A partly nonpolar protein surface with an exposed strand edge poses a double problem: a partner must replace the water around its backbone amides while also fitting the side chains beside them. A methyltransferase type 11 domain-containing protein presented such a site, flanked by helices and loops, to a 68-residue minibinder. All structures and outcomes described here were computed, and none was confirmed by experiment.

Target sequence: MSQQLSLLEETPEPLLRLDLGCGPNPRTGFEGVDERNFPGVTHVVDLRKPWPWKDSTVSEAHCSHFIEHLEALERVHFVNELHRVLVPGGSCFCVTPHWSSCRAYGDLTHKWPPVSEFWFYYLDAEWRKVNAPHNDFYKCDFAVTGSFNLHPLIATRNLEYQQHAVTFWKEATPDIVFTLVKR

Starting binder sequence: MSDNENYRIIDSLIHDPNGNLIDADQTEIRDGLIWVRLIDPDGSKRWVPLADLIDEGFTVQLVFEPKR

Computed backbone of the complex, before any changes:
């Protein structure tokens, strides 16, 4: 009895997996989202506007080479809406050119500023409360884990060299990767 | 390991040219070069120079988190 009732109660509406700003090549296993109706896009959405998905209906998102095309305050809208639609503990995997890479500056459709790892502090509600209380336009609270994708010439060196390179040298990491986990 | 004021390195990951995460459990310095011990799907372990993997198109990621 309880297991049958639990099955009915434990089969909620399927959670969404969204590829945000996917362009013509949505990630396999994800529903493609783009403002342009490319083949494979299943949600034709302008992500700078209110998002059409309900609260806590998305289990996982991907966002590859899209964030850099948003104006600074449009990124605030993006992370606020992303937080709203993710389930608790849901995540978004993101990739964008690193602020120290030439790739951040060559494409004139990129907006200011290039993404830096210091932005991740602003996505933490407790950090903002103490260190940036005027940033009350953020409504999100994420745990953030980042990754530096090391340039091949840096990747063959020891860890101390690698850490020094990503801290002080341009092109040590062409992209920055980060995962936002909803708290 | 030296820390940066803005983040802490918490892991180092290796991916093959197809983007698959490589199972490795140890690193070692030999003659100033990094060697990694790979774990094959059958559970066997082998030491390889990291530079050889990079030459074959493997990539390295440094995983980090903000300091709280």
């Amino acid at each position: 009895m309880s297991q049958q009732l639990s099955l009915l109660e434990e089969t909620p509406e399927p959670l969404l997996r969204l590829d945000l700003g996917c362009g013509p090549n949505p990630r396999t296993g994800f529903e493609g989202v783009d403002e342009r109706n490319f083949p494979g896009v299943t949600h034709v959405v302008d992500l700078r506007k209110p998002w059409p998905w309900k609260d806590s209906t998305v289990s996982e998102a991907h966002c590859s080479h899209f964030i850099e095309h948003l104006e600074a305050l449009e990124r605030v809208h993006f992370v606020n809406e992303l937080h709203r639609v993710l389930v608790p503990g849901g995540s978004c995997f993101c990739v964008t050119p690193h602020w120290s890479s030439c790739r951040a500056y060559g494409d004139l459709t990129h907006k200011w500023p290039p993404v830096s790892e210091f932005w991740f502090y602003y996505l933490d509600a407790e950090w903002r409360k103490v260190n940036a209380p005027h940033n009350d336009f953020y409504k999100c609270d994420f745990a953030v884990t980042g990754s530096f994708n090391l340039h091949p010439l840096i990747a063959t060196r020891n860890l101390e060299y690698q850490q020094h390179a990503v801290t002080f040298w341009k092109e040590a990491t062409p992209d920055i990767v980060f995962t936002l986990v909803k708290r | 390991m030296s820390d940066n004021e803005n983040y802490r390195i918490i892991d180092s990951l290796i991916h093959d040219p197809n983007g698959n995460l490589i199972d490795a459990d140890q690193t070692e310095i030999r003659d100033g070069l990094i060697w990694v011990r790979l774990i094959d799907p059958d559970g066997s372990k082998r030491w390889v120079p990291l530079a050889d993997l990079i030459d074959e198109g493997f990539t390295v990621q440094l995983v980090f988190e903000p300091k709280r």

Below, residues numbered up to 68 belong to the binder and those above 100 to the target. In the starting model, the binder's fifth strand paired with the target through backbone hydrogen bonds from Val60 to Leu150, Leu62 to Phe148 and Phe64 to Gly146. Each variant was made from the best design so far and compared with it.

The first variant combined p.Val60Phe and p.Phe64Tyr. Val60 had rested against the target's Leu150 and Ala155, and Phe64 against Glu117, Phe120 and Gly146 to Phe148. The pair was predicted to be deleterious. No reliable binding pose emerged, so crowding by the enlarged side chains remained a conjecture.

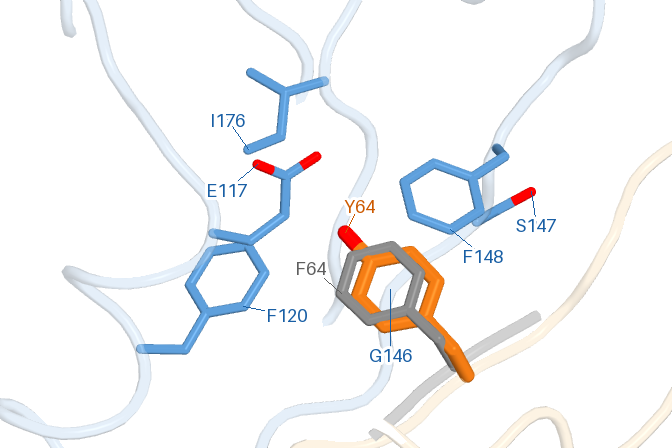
Binder p.Phe64Tyr near the target's Glu117, Phe120 and Phe148, with the old side chain gray, the new one orange and target residues blue. Each close-up shows one of several predicted models, with close polar atoms joined by dashes; the text follows the consensus of the predictions, so the two can differ.

Next came p.Ile34Thr and p.Pro66Leu, replacing residues that lay against the target's Arg157 and Asn158, and Tyr121, respectively. This variant was predicted to be beneficial and became the best design so far. Thr34 hydrogen-bonded to the Asn158 backbone, while Leu66 reached Phe120 as well as Tyr121. Either a hydroxyl at a polar loop or wider coverage of aromatic surface could have helped.

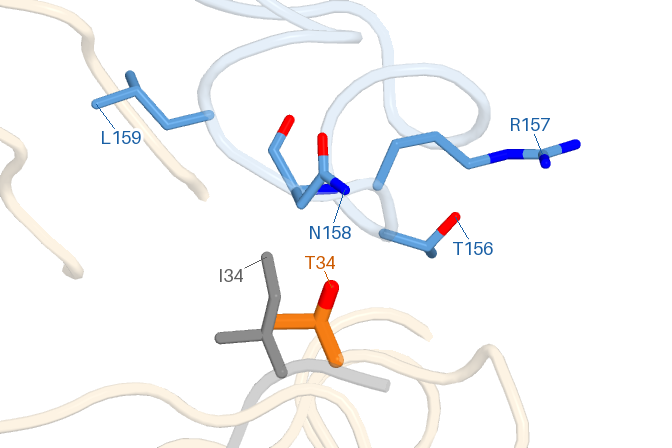
Binder p.Ile34Thr beside target residues Thr156 to Leu159.

At the termini, p.Ser2Gln replaced a residue with no persistent contact, and p.Arg68His one that formed salt bridges with the target's Asp124 and Glu126 near the like-charged Arg183. The prediction was neutral, and neither was kept. Gln2 met Gln163 and His164, whereas His68 only grazed Asp124 and Trp127. The salt bridges may have been worth little, or gains may have offset losses.

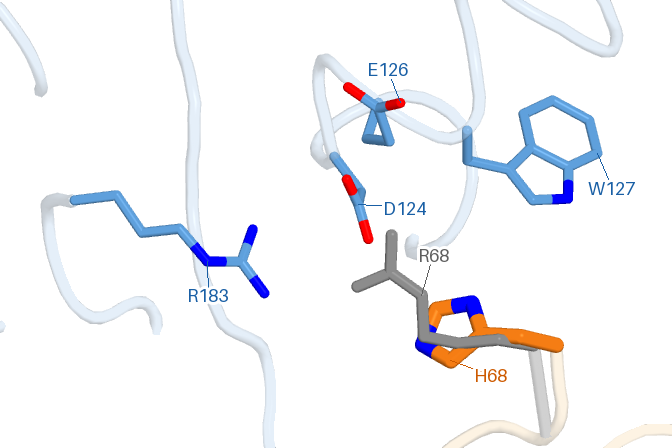
Binder p.Arg68His with the target's Asp124, Glu126, Trp127 and Arg183.

The substitutions p.Tyr7Arg and p.Thr34Ser followed. Tyr7 had touched the target's Phe148 and hydrogen-bonded to Thr167, while Thr34 bonded to the Asn158 backbone. Predicted to be neutral, the pair was set aside. Arg7 preserved the tyrosine's contacts and added a salt bridge to Glu117, but Ser34 only brushed its loop, so the changes possibly cancelled.

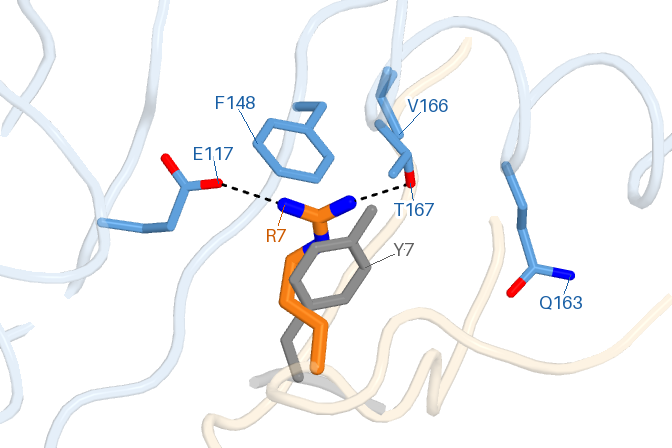
Binder p.Tyr7Arg near the target's Glu117, Phe148 and Thr167.

Another variant joined p.His15Phe and p.Leu33Tyr, at positions lacking stable target contacts, with p.Thr34Ser, at the residue bonded to Asn158. The combination was predicted to be beneficial and was carried forward. Tyr33 lay against the target's Thr156 and Arg157, hydrogen-bonding to the latter. Ser34 formed a main-chain bond with Thr156 and also bonded to the Arg157 backbone, while Phe15 made no lasting contact. Closer engagement of this region probably helped, although no substitution was isolated.

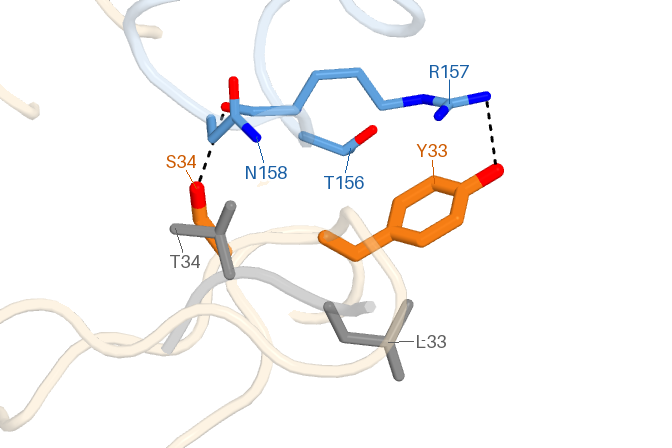
Binder p.Thr34Ser and p.Leu33Tyr beside the target's Thr156, Arg157 and Asn158.

Leu62, which sat among the target's Phe148, Leu150, Leu159 and Gln162, and Leu66, which covered Phe120 and Tyr121, were then changed by p.Leu62Thr and p.Leu66Ala. The effect was predicted to be strongly deleterious. The complex could no longer be modelled with confidence, perhaps because both shorter residues left nonpolar surface uncovered.

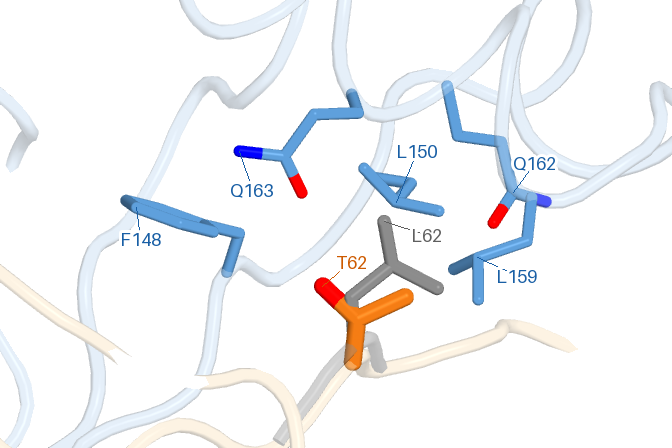
Binder p.Leu62Thr among the target's Phe148, Leu150, Leu159 and Gln162.

In the next variant, p.Asn6His, p.Ile29Val and p.Phe64Pro altered residues touching, respectively, the target's Phe118 and Tyr121, Asn158, and the surface around Gly146. This too was predicted to be strongly deleterious. His6 and Val29 kept their predecessors' contacts, but Pro64 touched only Gly146 and Phe148 and lost the backbone bond. Proline lacks both an amide hydrogen for strand pairing and an aromatic ring, making it the likeliest cause.

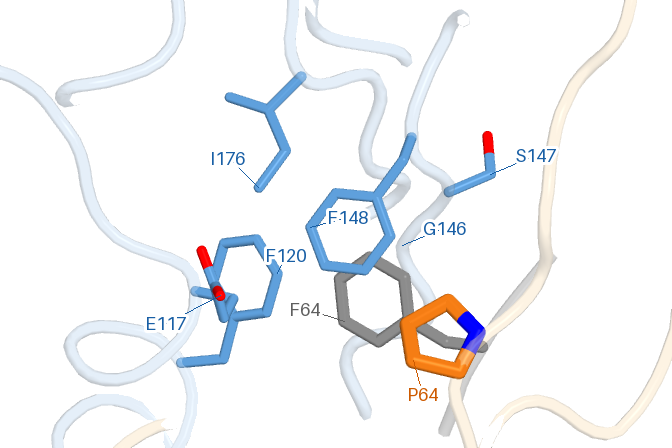
Binder p.Phe64Pro with the target's Glu117, Phe120, Gly146 and Phe148.

The pair p.Leu62Phe and p.Lys67Gln changed the leucine beside the target's Phe148 and Leu150 and a lysine whose backbone bonded to Tyr121. A strongly deleterious effect was predicted. Gln67 kept that bond, and Phe62 added Gln163 and Val166 to the leucine's neighbours. The contacts did not explain the loss, though a rigid ring may have fitted poorly.

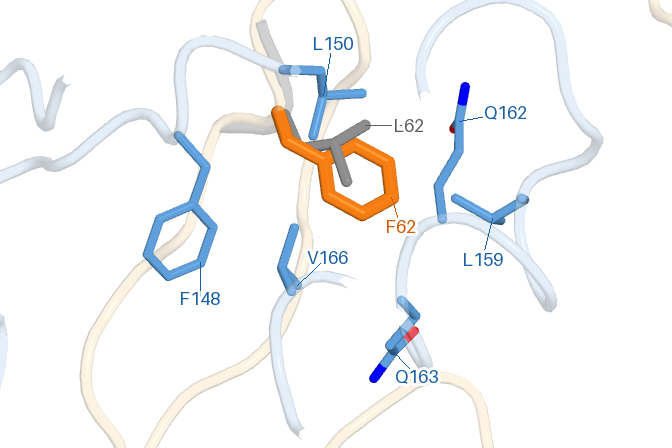
Binder p.Leu62Phe with the target's Phe148, Leu150, Gln163 and Val166.

Alone, p.Tyr33Phe removed the hydroxyl from a residue that touched the target's Thr156 and hydrogen-bonded to Arg157. It was predicted to be neutral, and tyrosine stayed. Phe33 lost the bond but still lay against both residues, suggesting that the hydroxyl was dispensable.

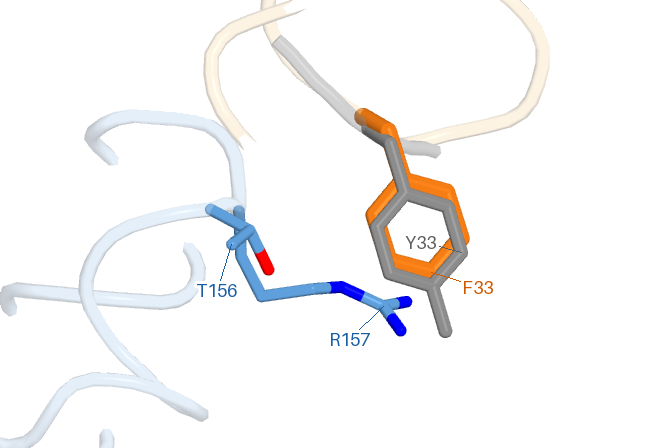
Binder p.Tyr33Phe beside the target's Thr156 and Arg157.

Both residues flanking the target's Phe148 along the paired strand were replaced in p.Leu62Met and p.Phe64Val. Their joint effect was predicted to be strongly deleterious. The backbone bonds survived, but Met62 exchanged packing with Phe148 and Leu159 for Gln163 and Val166, and Val64 lost Glu117, Phe120 and Ser147. Strand pairing apparently needed well-fitted side chains too.

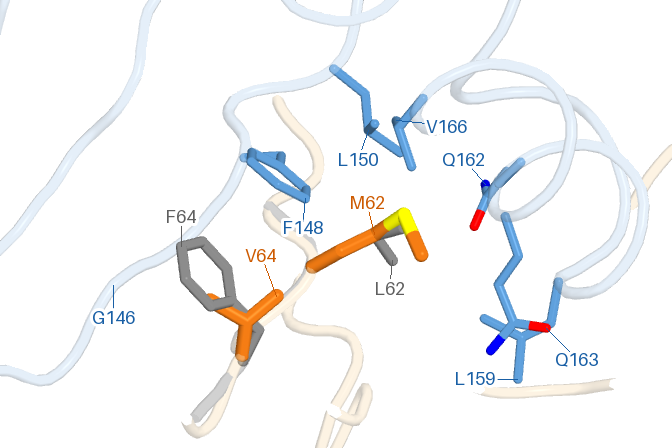
Binder p.Leu62Met and p.Phe64Val near the target's Gly146, Phe148, Leu150 and Leu159.

With p.Ser34Gly, the side chain was removed from a residue bonded to the backbones of the target's Thr156 and Arg157. The change was predicted to be neutral and was not adopted. Gly34 retained only the main-chain bond to Thr156, implying that the serine hydroxyl added little.

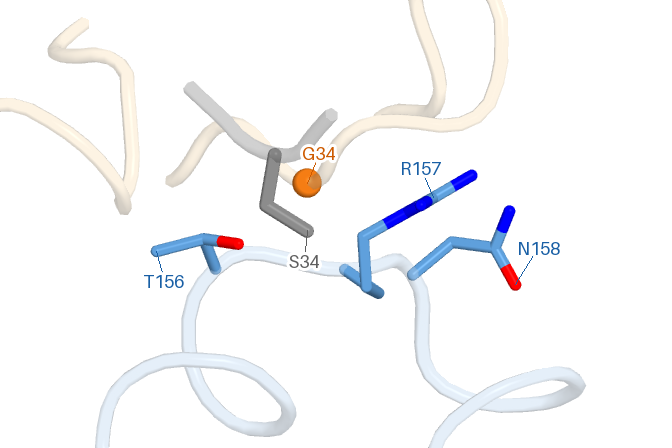
Binder p.Ser34Gly beside the target's Thr156, Arg157 and Asn158.

A further variant contained p.Ile9Leu, p.Tyr33Ile and p.Leu62Gln. Ile9 had touched the target's Phe148 and Gln163, Tyr33 had covered Thr156 and Arg157, and Leu62 had occupied the Phe148 and Leu159 patch. The prediction was deleterious. Leu9 made only glancing contact, Ile33 made nothing stable, and Gln62 hydrogen-bonded to Gln162 but lost Leu159. The new polar bond presumably could not repay the lost packing.

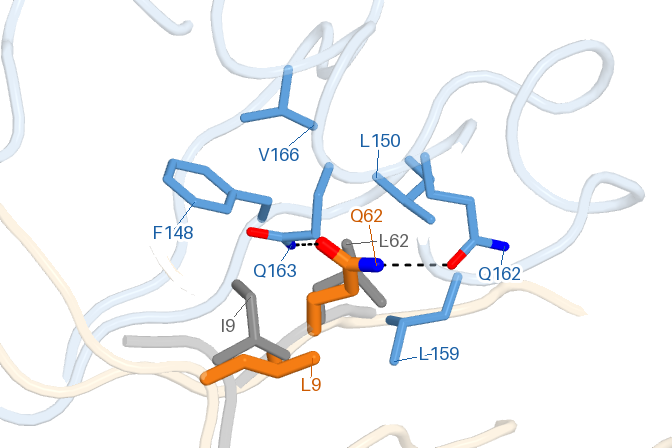
Binder p.Leu62Gln and p.Ile9Leu near the target's Phe148, Leu159, Gln162 and Gln163.

The substitution p.Phe64Tyr was then made by itself, on the ring lying among the target's Glu117, Phe120 and Phe148. It was predicted to be deleterious. Tyr64 kept the same contacts, although Leu62 lost touch with Gln162. The hydroxyl gained no hydrogen bond and may have been costly to accommodate.

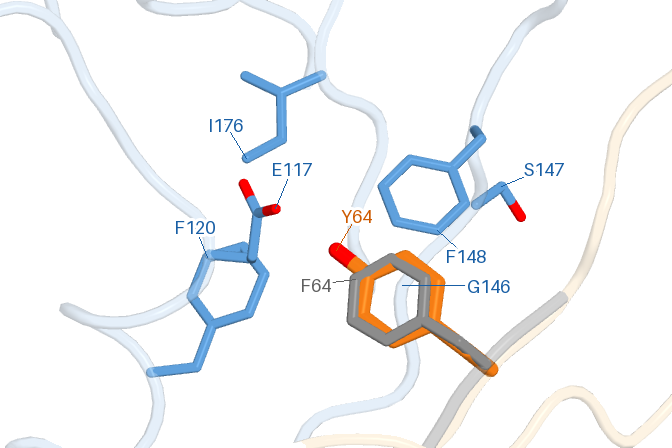
Binder p.Phe64Tyr among the target's Glu117, Phe120, Gly146, Phe148 and Ile176.

On the binder's second strand, p.Ile29Thr replaced a residue resting against the target's Asn158. This was predicted to be beneficial, giving a new best design so far. Thr29 touched the same residue without forming a hydrogen bond, so the contacts offered no explanation. A smaller, more polar side chain may simply have suited the neighbouring amide.

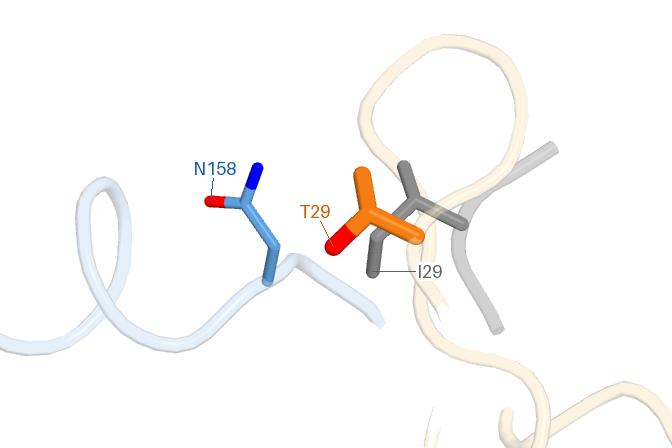
Binder p.Ile29Thr beside the target's Asn158.

Next, p.Tyr33Leu, p.Phe64Leu and p.Leu66Ala shrank the residues covering the target's Thr156 and Arg157, the patch between Phe120 and Phe148, and Phe120 and Tyr121, respectively. Together they were predicted to be deleterious. Leu33 retained both neighbours, but neither Leu64 nor Ala66 reached Phe120, and Tyr7 lost its contacts with Phe148 and Thr167. Uncovering Phe120 was one plausible cost.

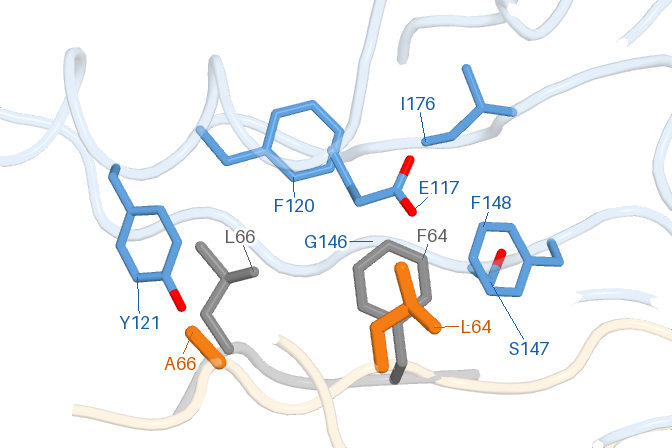
Binder p.Phe64Leu and p.Leu66Ala near the target's Phe120, Tyr121 and Phe148.

Ile9 and Leu62, which both touched the target's Phe148, were altered by p.Ile9Val and p.Leu62Phe. The variant was predicted to be deleterious. Val9 exchanged Phe148 for Leu159, Phe62 again extended to Gln163 and Val166, and Tyr7 lost its bond to Thr167. Fit at position 62 seemed to matter more than bulk, though phenylalanine was never tested alone.

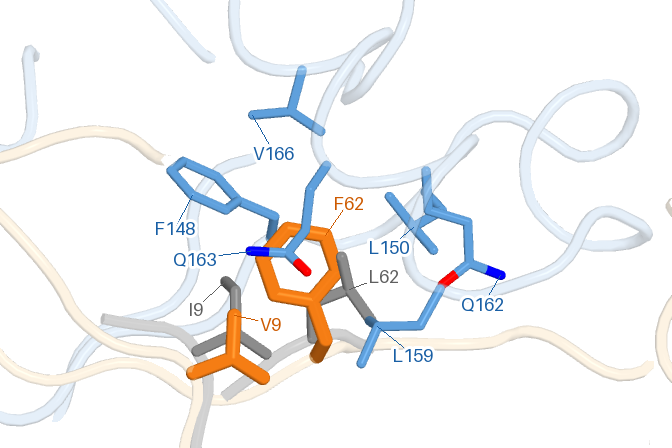
Binder p.Leu62Phe and p.Ile9Val near the target's Phe148, Leu159, Gln163 and Val166.

Three hydroxyl-bearing residues were replaced in p.Tyr7Phe, p.Tyr33Met and p.Ser34Phe. Tyr7 had bonded to the target's Thr167, while the other two engaged Thr156 and Arg157. A deleterious outcome was predicted. Phe7 touched Phe148 and Val166 without that bond, Met33 had no lasting contact, and Phe34 lay against Arg157 and Asn158 without backbone bonds. Gly32 also lost its bonds to those residues, suggesting that bulk at position 34 displaced the segment.

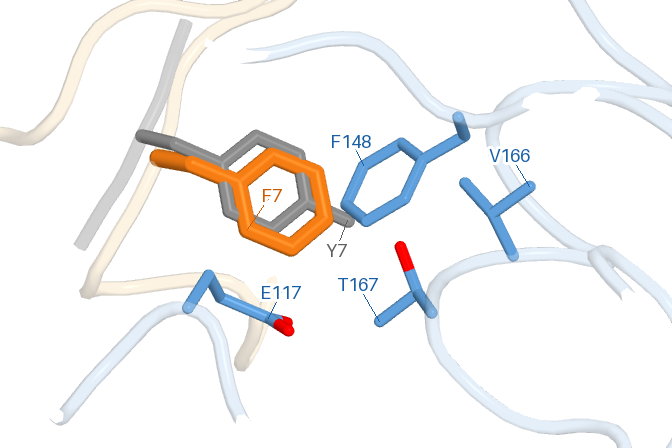
Binder p.Tyr7Phe with the target's Glu117, Phe148, Val166 and Thr167.

The substitutions p.Asn6Tyr and p.Leu50Val changed a residue touching the target's Phe118 and Tyr121 and another that only skimmed Ala155. They were predicted to be beneficial and were retained. Tyr6 kept the same neighbours and the backbone bond to Tyr121, while Val50 remained marginal. A ring may have covered the aromatic pair better, but the two effects were not separated.

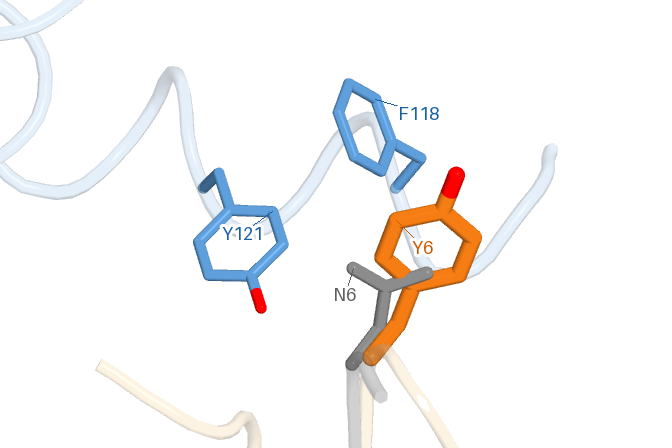
Binder p.Asn6Tyr beside the target's Phe118 and Tyr121.

This variant was the best overall, with a confidently modelled interface and a large predicted improvement over the start. It carried p.Asn6Tyr, p.His15Phe, p.Ile29Thr, p.Leu33Tyr, p.Ile34Ser, p.Leu50Val and p.Pro66Leu.

Final binder sequence: MSDNEYYRIIDSLIFDPNGNLIDADQTETRDGYSWVRLIDPDGSKRWVPVADLIDEGFTVQLVFELKR

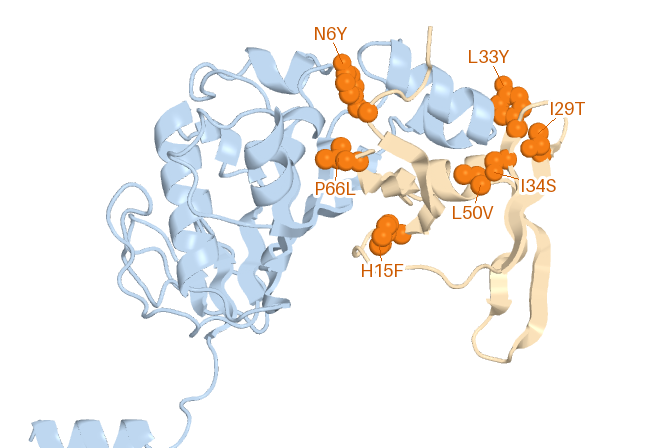
The final complex, with the target pale blue, the binder pale orange and side chains that differ from the start shown as orange spheres.

The predictions favored a binder strand paired with the target's Gly146, Phe148 and Leu150 and carrying closely fitted nonpolar residues: Val60, Leu62 and Phe64. Every variant altering these was predicted to be deleterious, whether the replacement was larger, smaller, polar or proline, although only p.Phe64Tyr was isolated. Around this core, the favored design placed Tyr6 and Leu66 on the target's Phe118, Phe120 and Tyr121, with Tyr7 and Ile9 against Phe148. Along target residues Thr156 to Asn158, the models preferred threonine to isoleucine at position 29 and accepted either aromatic ring tested at 33, with serine or glycine at 34. Variants that lost packing at 33 or placed a bulky ring at 34 were disfavored, and neither an added salt bridge nor a wider spread of contacts ensured stronger predicted binding.